# Substitutions in an antibody Fv directed at a bacterial cytochrome c

The target was a cytochrome c from a Xanthomonadales bacterium, possibly one domain of a larger protein. The site lay almost entirely on helices and combined hydrophobic side chains and glycines with several charged residues.

Target sequence: MPLISPFRLRAQRLGLVAALLLASTSLAAQSVRPDQAIEYRQSVYQVILWNFQPLGAMARGRIPFDRTTFRRHAQRLANLSGHLLEGFPEGSDSGAETAAKAEIWENWADFESKMNDFRKASRELAVASRTEDFEALKTRFGAVGGTCKACHDSYKID

The binder was an antibody Fv, numbered here sequentially along each chain rather than by an antibody convention.

Starting design: VH: EVKLVESGGGLVKPGGSLKLSCAASGFTSKDYLISWVRQTADKRLEWVASILGDKYAYYSGSVKGRFTISRDIARNILYLQMSSLRSEDTAMYYCARLPFLGSSDDHWGQGTLVTVSS VL: DVVVTQTPLSLPVSLGDQASISCRSSEVLNIFSFFSEYEWYLQKPGQSPKLLIYKASDRAPGVPDRFSGSGSGTDFTLKISRVEAEDLGVYYCFDDNMFSPKFGGGTKLEIK

Here is the predicted structure of the unmutated complex.
């Protein structure tokens, strides 16, 4: 009777899962390379842009204001704003194509302060989006934009 | 009802300083983007600087580092502090509340003349 | 920085003619390109500029329907379907970027 035991097949599946988990933990222990950090922050910026554009379109009157949609994008923007700083480890001024100026790491305290202004303005917009009227939301959206410009004027290559 | 009145223009030598004022009435200027726009003798218009809310100031590249825009919220007055003035800064300086985020705002002061001459 | 090129610089017309004025904004690769939208102003002698068009194509209050704005991306046009004497003066386009706005060089609309 040449039947294969179902317990052997189950044990092989458990062994494969354990090996995949061990491989995953080994990869997670590796340090972040400069090219990976650059790709990370550029990717976070793309998701920020994706959510920033609809907010801008409503604020400028290009599309009708819809509070549910506005609130959804504002909440995402606030969450994403907390993910940028870790994408700027020391040494990531090079290693791949980047628009980031080396001055970021020479003036880290100022760069961090400008990033925190962005985080604060984004969080305030998200909170305001729940109840404040549209004219107030336009002013708060403008403030978020101002934090973006302040950082880019100092730290982004044209 | 919305009114903007500029003052403080005059004749100044190159390298000098001058402070312009813009008295706002009929609205709370803190709630709006307020801009300085200048017009040279050849009729070109140039955006100079803007202020939004309490602290967000923006400058054209031609004046960044030399000009400072500010606001006295309690008096509803805006300022343009100009330093290291050059002959190319000679212009009529307007204070304005212009379209912002889809508005049709169109409020200009009368202008104040700044002449920078040796 | 954004450069706005406005053409023509001088536009001589006869009353009743159609007039067309063009602006082209340089494209700066940054997130602020999402904020750009165009306005058109008319300045008559001795006056401050007056808004004609905002949001690229919306007429300001009190502006006659013979004025129309159009365009998208970096290219924008103002058309006057039938020029009247009150339309004479200098026209400016304005790239209304929230953070780095720029005027065009101006177009003088004048009688031939």
């Amino acid at each position: 009777m040449p039947l294969i035991s179902p317990f052997r097949l189950r044990a092989q599946r458990l062994g494969l899962v354990a090996a995949l988990l061990l491989a995953s933990t080994s990869l997670a222990a590796q340090s972040v390379r400069p090219d990976q950090a650059i790709e990370y922050r550029q990717s976070v910026y793309q998701v920020i842009l994706w959510n920033f554009q609809p907010l801008g379109a409503m604020a400028r009157g290009r599309i009708p204001f819809d509070r549910t949609t506005f609130r959804r994008h504002a909440q995402r923007l606030a969450n994403l704003s907390g993910h940028l700083l870790e994408g700027f480890p020391e040494g990531s001024d090079s290693g791949a194509e980047t628009a980031a100026k080396a001055e970021i790491w020479e003036n880290w305290a100022d760069f961090e302060s400008k990033m925190n202004d962005f985080r604060k303005a984004s969080r305030e917009l998200a909170v305001a989006s729940r109840t404040e009227d549209f004219e107030a939301l336009k002013t708060r959206f403008g403030a978020v934009g101002g934090t973006c410009k302040a950082c880019h004027d100092s730290y982004k290559i044209d | 009802e919305v009114k903007l009145v500029e003052s403080g223009g005059g004749l100044v030598k190159p390298g000098g300083s001058l402070k312009l004022s813009c008295a706002a009435s009929g609205f709370t200027s803190k709630d709006y983007l307020i801009s300085w726009v200048r017009q040279t003798a050849d009729k070109r218009l140039e955006w100079v600087a803007s202020i939004l809310g309490d602290k967000y100031a923006y400058y054209s590249g031609s004046v960044k580092g030399r000009f400072t825009i500010s606001r006295d919220i309690a008096r509803n007055i805006l300022y343009l502090q100009m330093s290291s003035l050059r002959s190319e800064d000679t212009a009529m300086y307007y204070c304005a509340r212009l379209p912002f985020l889809g508005s049709s705002d169109d409020h200009w002061g009368q202008g104040t003349l700044v002449t920078v001459s040796s | 920085d954004v450069v706005v090129t406005q053409t023509p610089l001088s536009l001589p017309v006869s009353l009743g003619d159609q007039a067309s004025i063009s602006c082209r904004s340089s494209e700066v690769l940054n997130i602020f390109s999402f904020f750009s939208e165009y306005e058109w102003y008319l300045q008559k002698p001795g006056q401050s500029p007056k808004l004609l068009i905002y949001k690229a194509s919306d007429r300001a209050p009190g502006v006659p329907d013979r004025f129309s704005g159009s365009g998208s991306g970096t290219d924008f046009t103002l058309k006057i379907s039938r020029v009247e004497a009150e339309d004479l003066g200098v026209y400016y386009c304005f790239d209304d970027n929230m953070f780095s706005p720029k005027f065009g060089g101006g177009t003088k609309l004048e009688i031939k």

All structures and outcomes described below were computed, and they remain predictions that no measurement has verified. Each round tested one substitution against the parent, the best design up to that point.

## Light-chain CDR-L3 and CDR-L1

Round 1 tested light-chain P101A in CDR-L3, where the proline made no stable contact with the target. All told, the P101A variant was predicted to bind much more strongly, and it became the parent. The alanine made no stable contact either, but the interface shifted elsewhere. Heavy-chain D31 gained a backbone hydrogen bond to target T139, light-chain F34 exchanged target L49 for G56, and light-chain I31 lost its contacts with target C148 and H152. Removing proline's backbone constraint may have let the loops settle differently, although the contacts alone did not explain so large a gain.

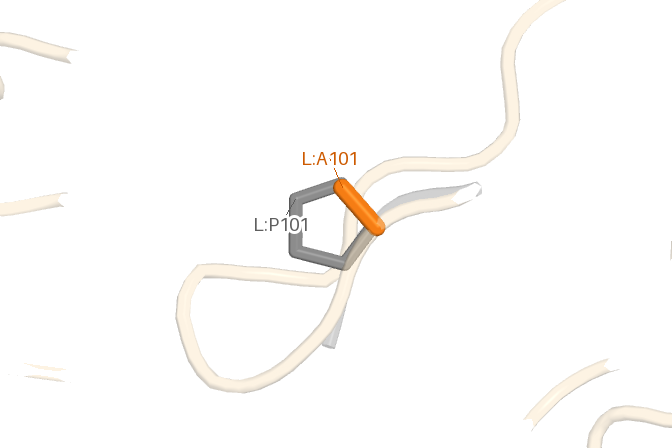
Light-chain P101A is shown with the old binder laid onto the new pose, the old side chain in gray and the new in orange; target residues, blue in close-ups, are too distant to appear here. In every panel, a dashed line is a polar contact in that particular model; the discussion ignores those that don't recur across predictions.

Round 2 introduced light-chain F34L in CDR-L1. The phenylalanine lay against target Q53 and G56 and made a backbone hydrogen bond to target R60. The computed binding outlook for F34L was positive, and the substitution was carried forward. The leucine kept the hydrogen bond but rested on target F52 and F141. The smaller, branched side chain probably fitted this aromatic patch better, burying hydrophobic surface more effectively than the ring had beside a glutamine and a glycine.

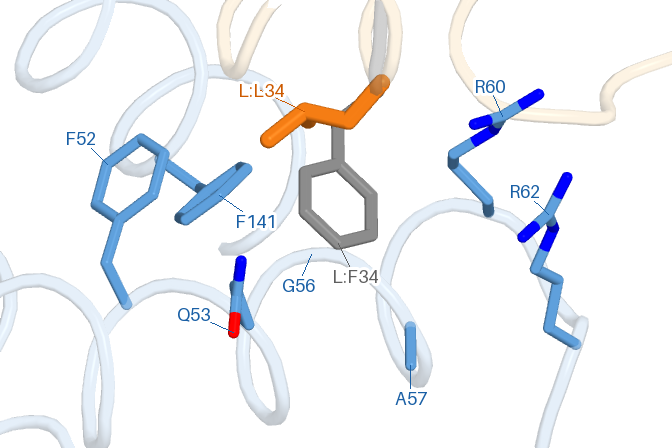
Light-chain F34L is shown with target F52, Q53, G56, R60 and F141 among its neighbors.

## Heavy-chain CDR-H1 and CDR-H2

Round 3 tested heavy-chain Y32H in CDR-H1, where the tyrosine only grazed target E135 and T139. With Y32H, the complex was expected to form about as readily, and the parent was retained. The histidine made a backbone hydrogen bond to target T139. Such a bond may add little when it merely replaces one made with water.

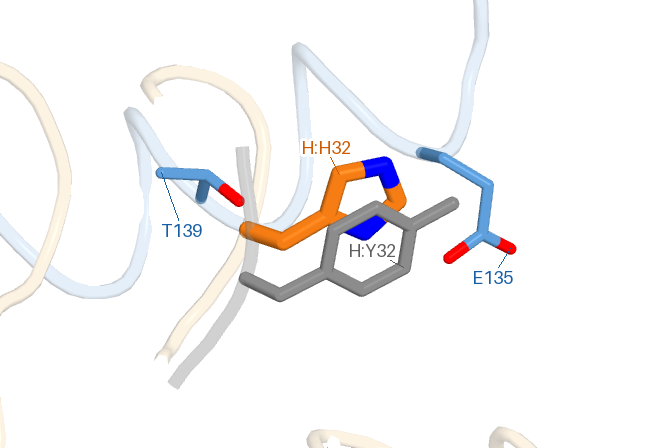
Heavy-chain Y32H is shown with target E135 and T139.

Round 4 made heavy-chain S29L, at a CDR-H1 serine with no persistent target contact. As for S29L, modelled binding was essentially unaffected, and the serine was kept. The leucine also failed to engage the target, so its added hydrophobic surface presumably had no partner.

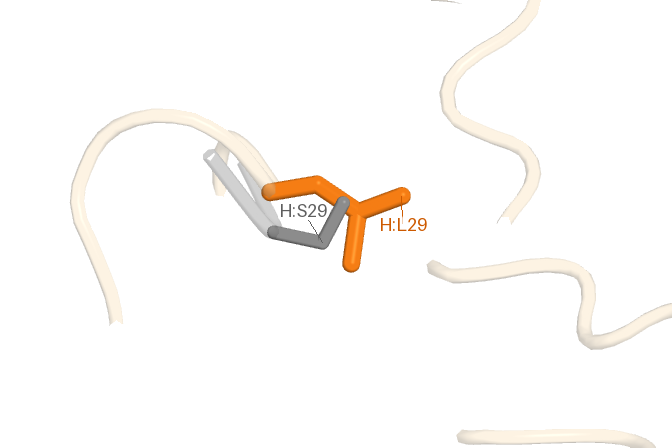
Heavy-chain S29L is shown with no target residue near enough to draw.

Round 5 examined heavy-chain Y56F in CDR-H2, where the tyrosine rested on target A143 and T147. For the binder carrying Y56F, predicted association was on par with the parent, which stayed in place. The phenylalanine touched the same residues, suggesting that the ring supplied the contact and the hydroxyl was dispensable.

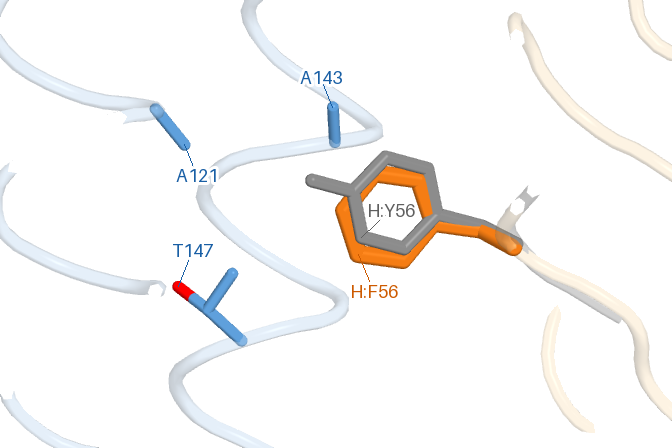
Heavy-chain Y56F is shown with target A121, A143 and T147.

Round 6 introduced heavy-chain G53L in the same loop, at a glycine in marginal contact with target T139. Overall, the G53L variant was predicted to bind more strongly, and it became the parent. The leucine packed against target T139, probably filling space beside the threonine's methyl group that glycine had left empty. Elsewhere, heavy-chain F100 gained a backbone hydrogen bond to target K138, while heavy-chain D105 came near the similarly charged target E135. Any repulsion was apparently outweighed.

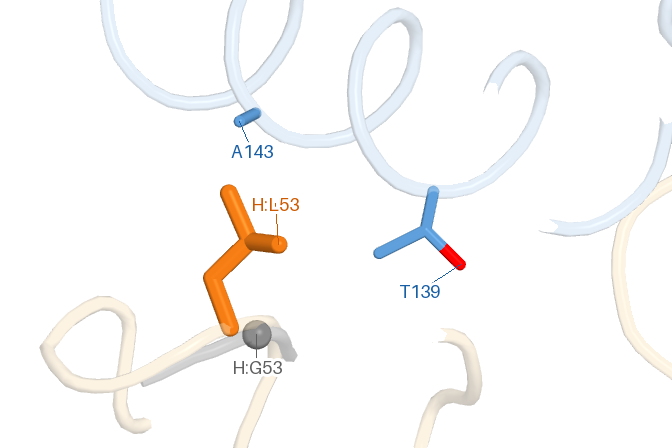
Heavy-chain G53L is shown with target T139 and A143.

Round 7 tested heavy-chain Y32D. In the new parent, this tyrosine lay against target E135. The predicted binding outlook for Y32D was negative, and the substitution was dropped. The aspartate hydrogen-bonded to target T139 but placed a negative charge near target E135. Neighboring heavy-chain D31 lost its packing on target A136 and its backbone hydrogen bond to target T139, while light-chain S33 gained a backbone hydrogen bond to target R60. Loss of the ring and disturbance of D31 were the likely costs, perhaps compounded by charge repulsion.

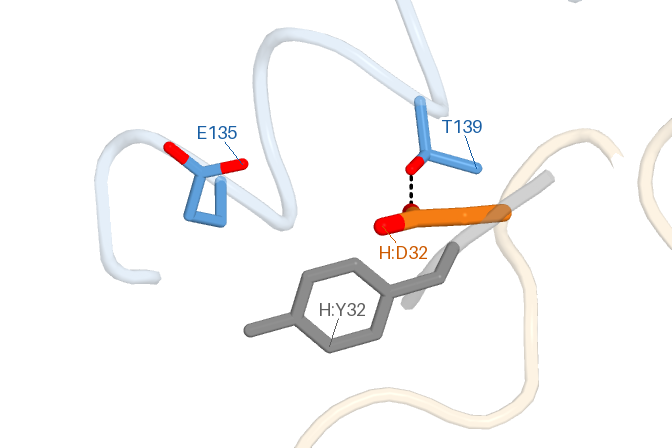
Heavy-chain Y32D is shown with target E135 and T139.

Round 8 made heavy-chain T28N, at a CDR-H1 threonine that did not consistently touch the target. With T28N, the complex was expected to form as readily as before, so the parent stood. The asparagine likewise found no partner, which probably explained the lack of effect.

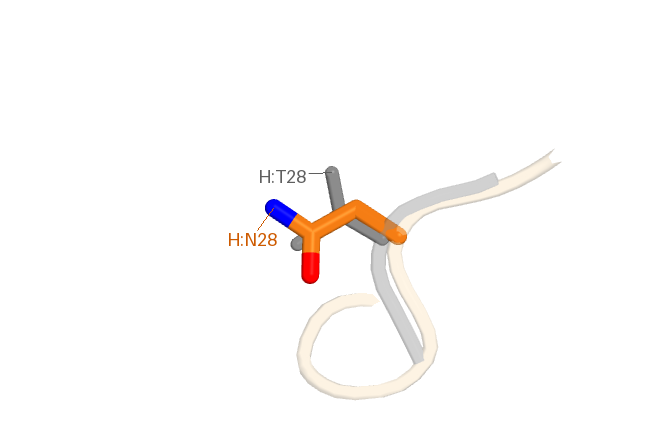
Heavy-chain T28N is shown with no target residue within drawing range.

Round 9 applied heavy-chain Y32H to the parent containing heavy-chain L53, in which the tyrosine leaned on target E135. In the case of Y32H, computed binding was about unchanged, and the tyrosine was kept. The histidine also leaned on E135, suggesting that a smaller aromatic ring could do the same job.

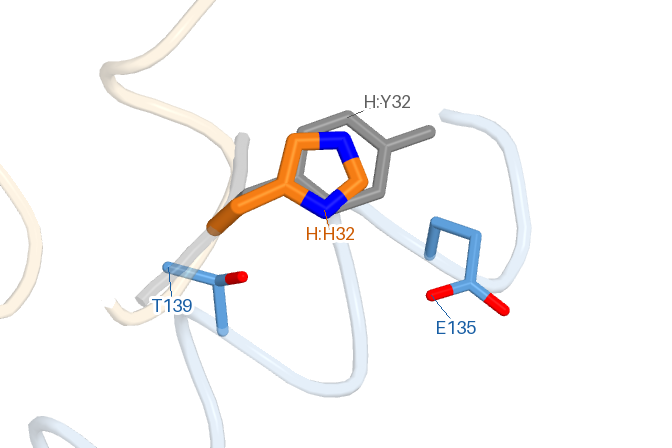
Heavy-chain Y32H from round 9 is shown with target E135 and T139.

## CDR-H3 and the neighboring heavy-chain loops

Round 10 examined heavy-chain F100Y in CDR-H3, where the phenylalanine made a backbone hydrogen bond to target K138. For the binder carrying F100Y, predicted association was strongly disfavored relative to the parent, which was retained. The tyrosine packed against target K138 and hydrogen-bonded to its backbone. Heavy-chain Y58 gained contact with target G146, light-chain F35 lost contact with target G142, and heavy-chain D105 moved away from target E135. Accommodating the hydroxyl may have shifted the fit, but these contacts did not account for so large a loss.

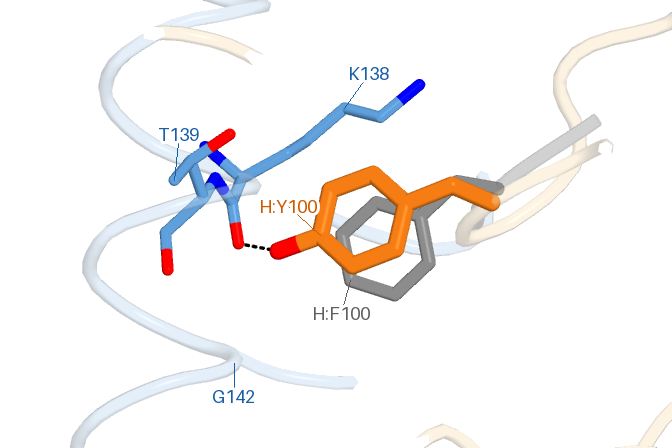
Heavy-chain F100Y is shown with target K138, T139 and G142.

Round 11 introduced heavy-chain A57K, at a CDR-H2 alanine without a stable target contact. All told, the A57K variant was predicted to bind no differently, and it was not adopted. The lysine formed no lasting contact, so its charge was probably too remote to matter.

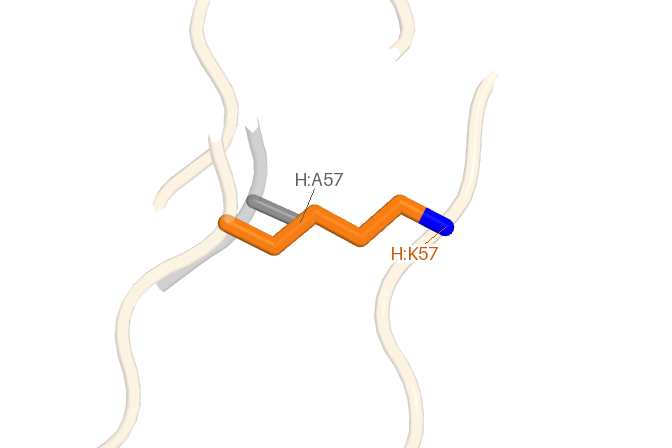
Heavy-chain A57K is shown with no target residue close enough to include.

Round 12 tested heavy-chain Y32N, replacing the CDR-H1 ring that lay against target E135. The modelled binding outlook for Y32N was negative, and the parent was kept. Like aspartate, the asparagine hydrogen-bonded to target T139 while heavy-chain D31 lost its hold on target A136 and T139. Light-chain I31 gained contact with target F52. Because asparagine is neutral, repulsion could not explain both losses. More likely, a ring at this position, whether tyrosine or histidine, supported a loop arrangement that short polar side chains disrupted.

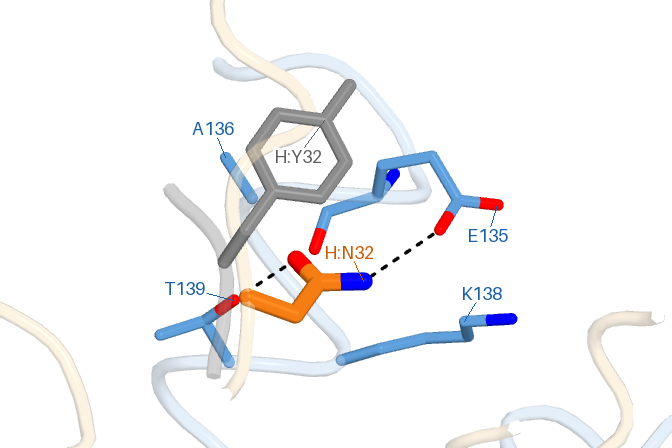
Heavy-chain Y32N is shown with target E135, A136, K138 and T139.

Round 13 made heavy-chain D31N. The aspartate touched target A136, made a backbone hydrogen bond to target T139 and sat near the acidic target E132. With D31N, the complex was expected to form about as readily, leaving the parent unchanged. The asparagine preserved the packing and the hydrogen bond while removing the like-charge pairing, which had apparently cost little.

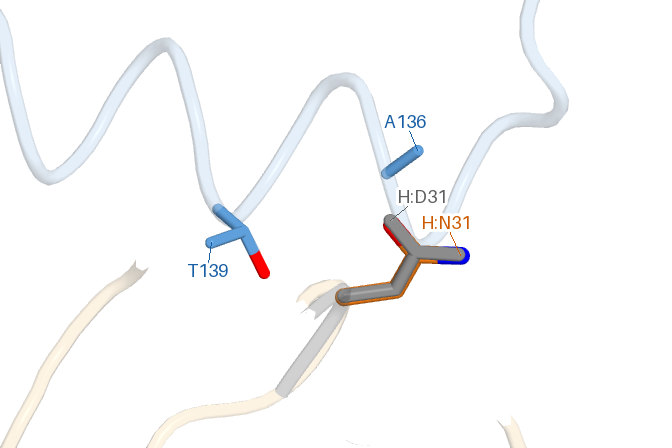
Heavy-chain D31N is shown with target A136 and T139.

## The glycine-rich helix face

Round 14 examined light-chain F99L in CDR-L3, where the phenylalanine covered target G145, G146 and K149. As for F99L, predicted binding suffered greatly, and the phenylalanine was kept. The leucine touched the same residues, but heavy-chain D31 and Y32 lost their packing on target A136 and E135, respectively, and heavy-chain F100 lost its hydrogen bond to target K138. New contacts elsewhere with target Q53, R60 and G146 did not compensate. Glycines leave a flat helix surface that suits a broad ring, and leucine may have seated the whole Fv differently.

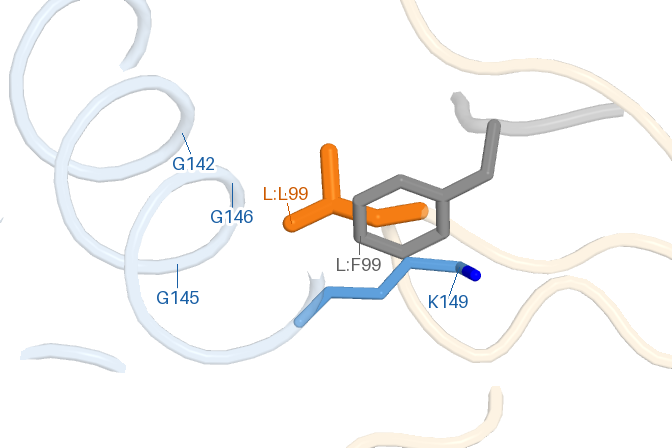
Light-chain F99L is shown with target G142, G145, G146 and K149.

Round 15 introduced heavy-chain L52H in CDR-H2, where the leucine sat against target T139, G142 and A143. For the binder carrying L52H, computed association was strongly disfavored relative to the parent, which was retained. The variant could not be placed reliably on the target, so its contacts were unknown. A rigid, polar imidazole was plausibly a poor match for this close, largely nonpolar surface.

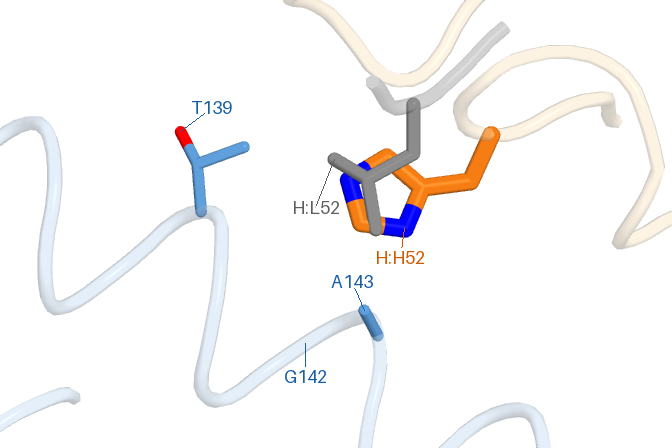
Heavy-chain L52H is shown with target T139, G142 and A143.

## The whole interface

The best design combined light-chain P101A/F34L with heavy-chain G53L. It was predicted to bind far more strongly than the starting design, and its interface was modelled with confidence.

Final design: VH: EVKLVESGGGLVKPGGSLKLSCAASGFTSKDYLISWVRQTADKRLEWVASILLDKYAYYSGSVKGRFTISRDIARNILYLQMSSLRSEDTAMYYCARLPFLGSSDDHWGQGTLVTVSS VL: DVVVTQTPLSLPVSLGDQASISCRSSEVLNIFSLFSEYEWYLQKPGQSPKLLIYKASDRAPGVPDRFSGSGSGTDFTLKISRVEAEDLGVYYCFDDNMFSAKFGGGTKLEIK

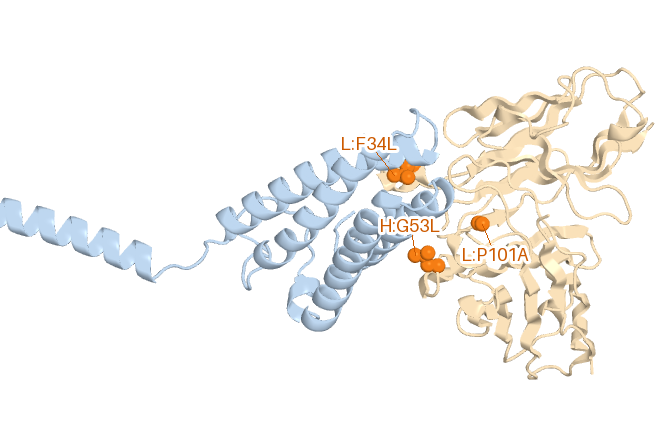
The final complex is shown with the target in pale blue, the binder in pale orange and the side chains that differ from the start as orange spheres.

The predictions favored close hydrophobic coverage of the target helix from E135 to K149. This meant leucines at heavy-chain positions 52 and 53 around target T139, phenylalanine at light-chain position 99 over the glycines, and phenylalanine rather than tyrosine at heavy-chain position 100. A ring was preferred at heavy-chain position 32, and either tyrosine or phenylalanine served at heavy-chain position 56. In the light chain, leucine at position 34 suited target F52 and F141, and alanine was preferred to proline at position 101 despite making no stable target contact. Heavy-chain L101 and light-chain I31, F32, F35 and M98 also lined the interface but were not varied.

The predictions argued against histidine at heavy-chain position 52, short polar residues at heavy-chain position 32, and leucine in place of the light-chain F99 ring. Neutralizing heavy-chain D31 or altering the noncontacting heavy-chain positions 28, 29 and 57 brought no benefit. Across this site, they favored well-fitted nonpolar side chains over added polar groups, even when those groups formed hydrogen bonds.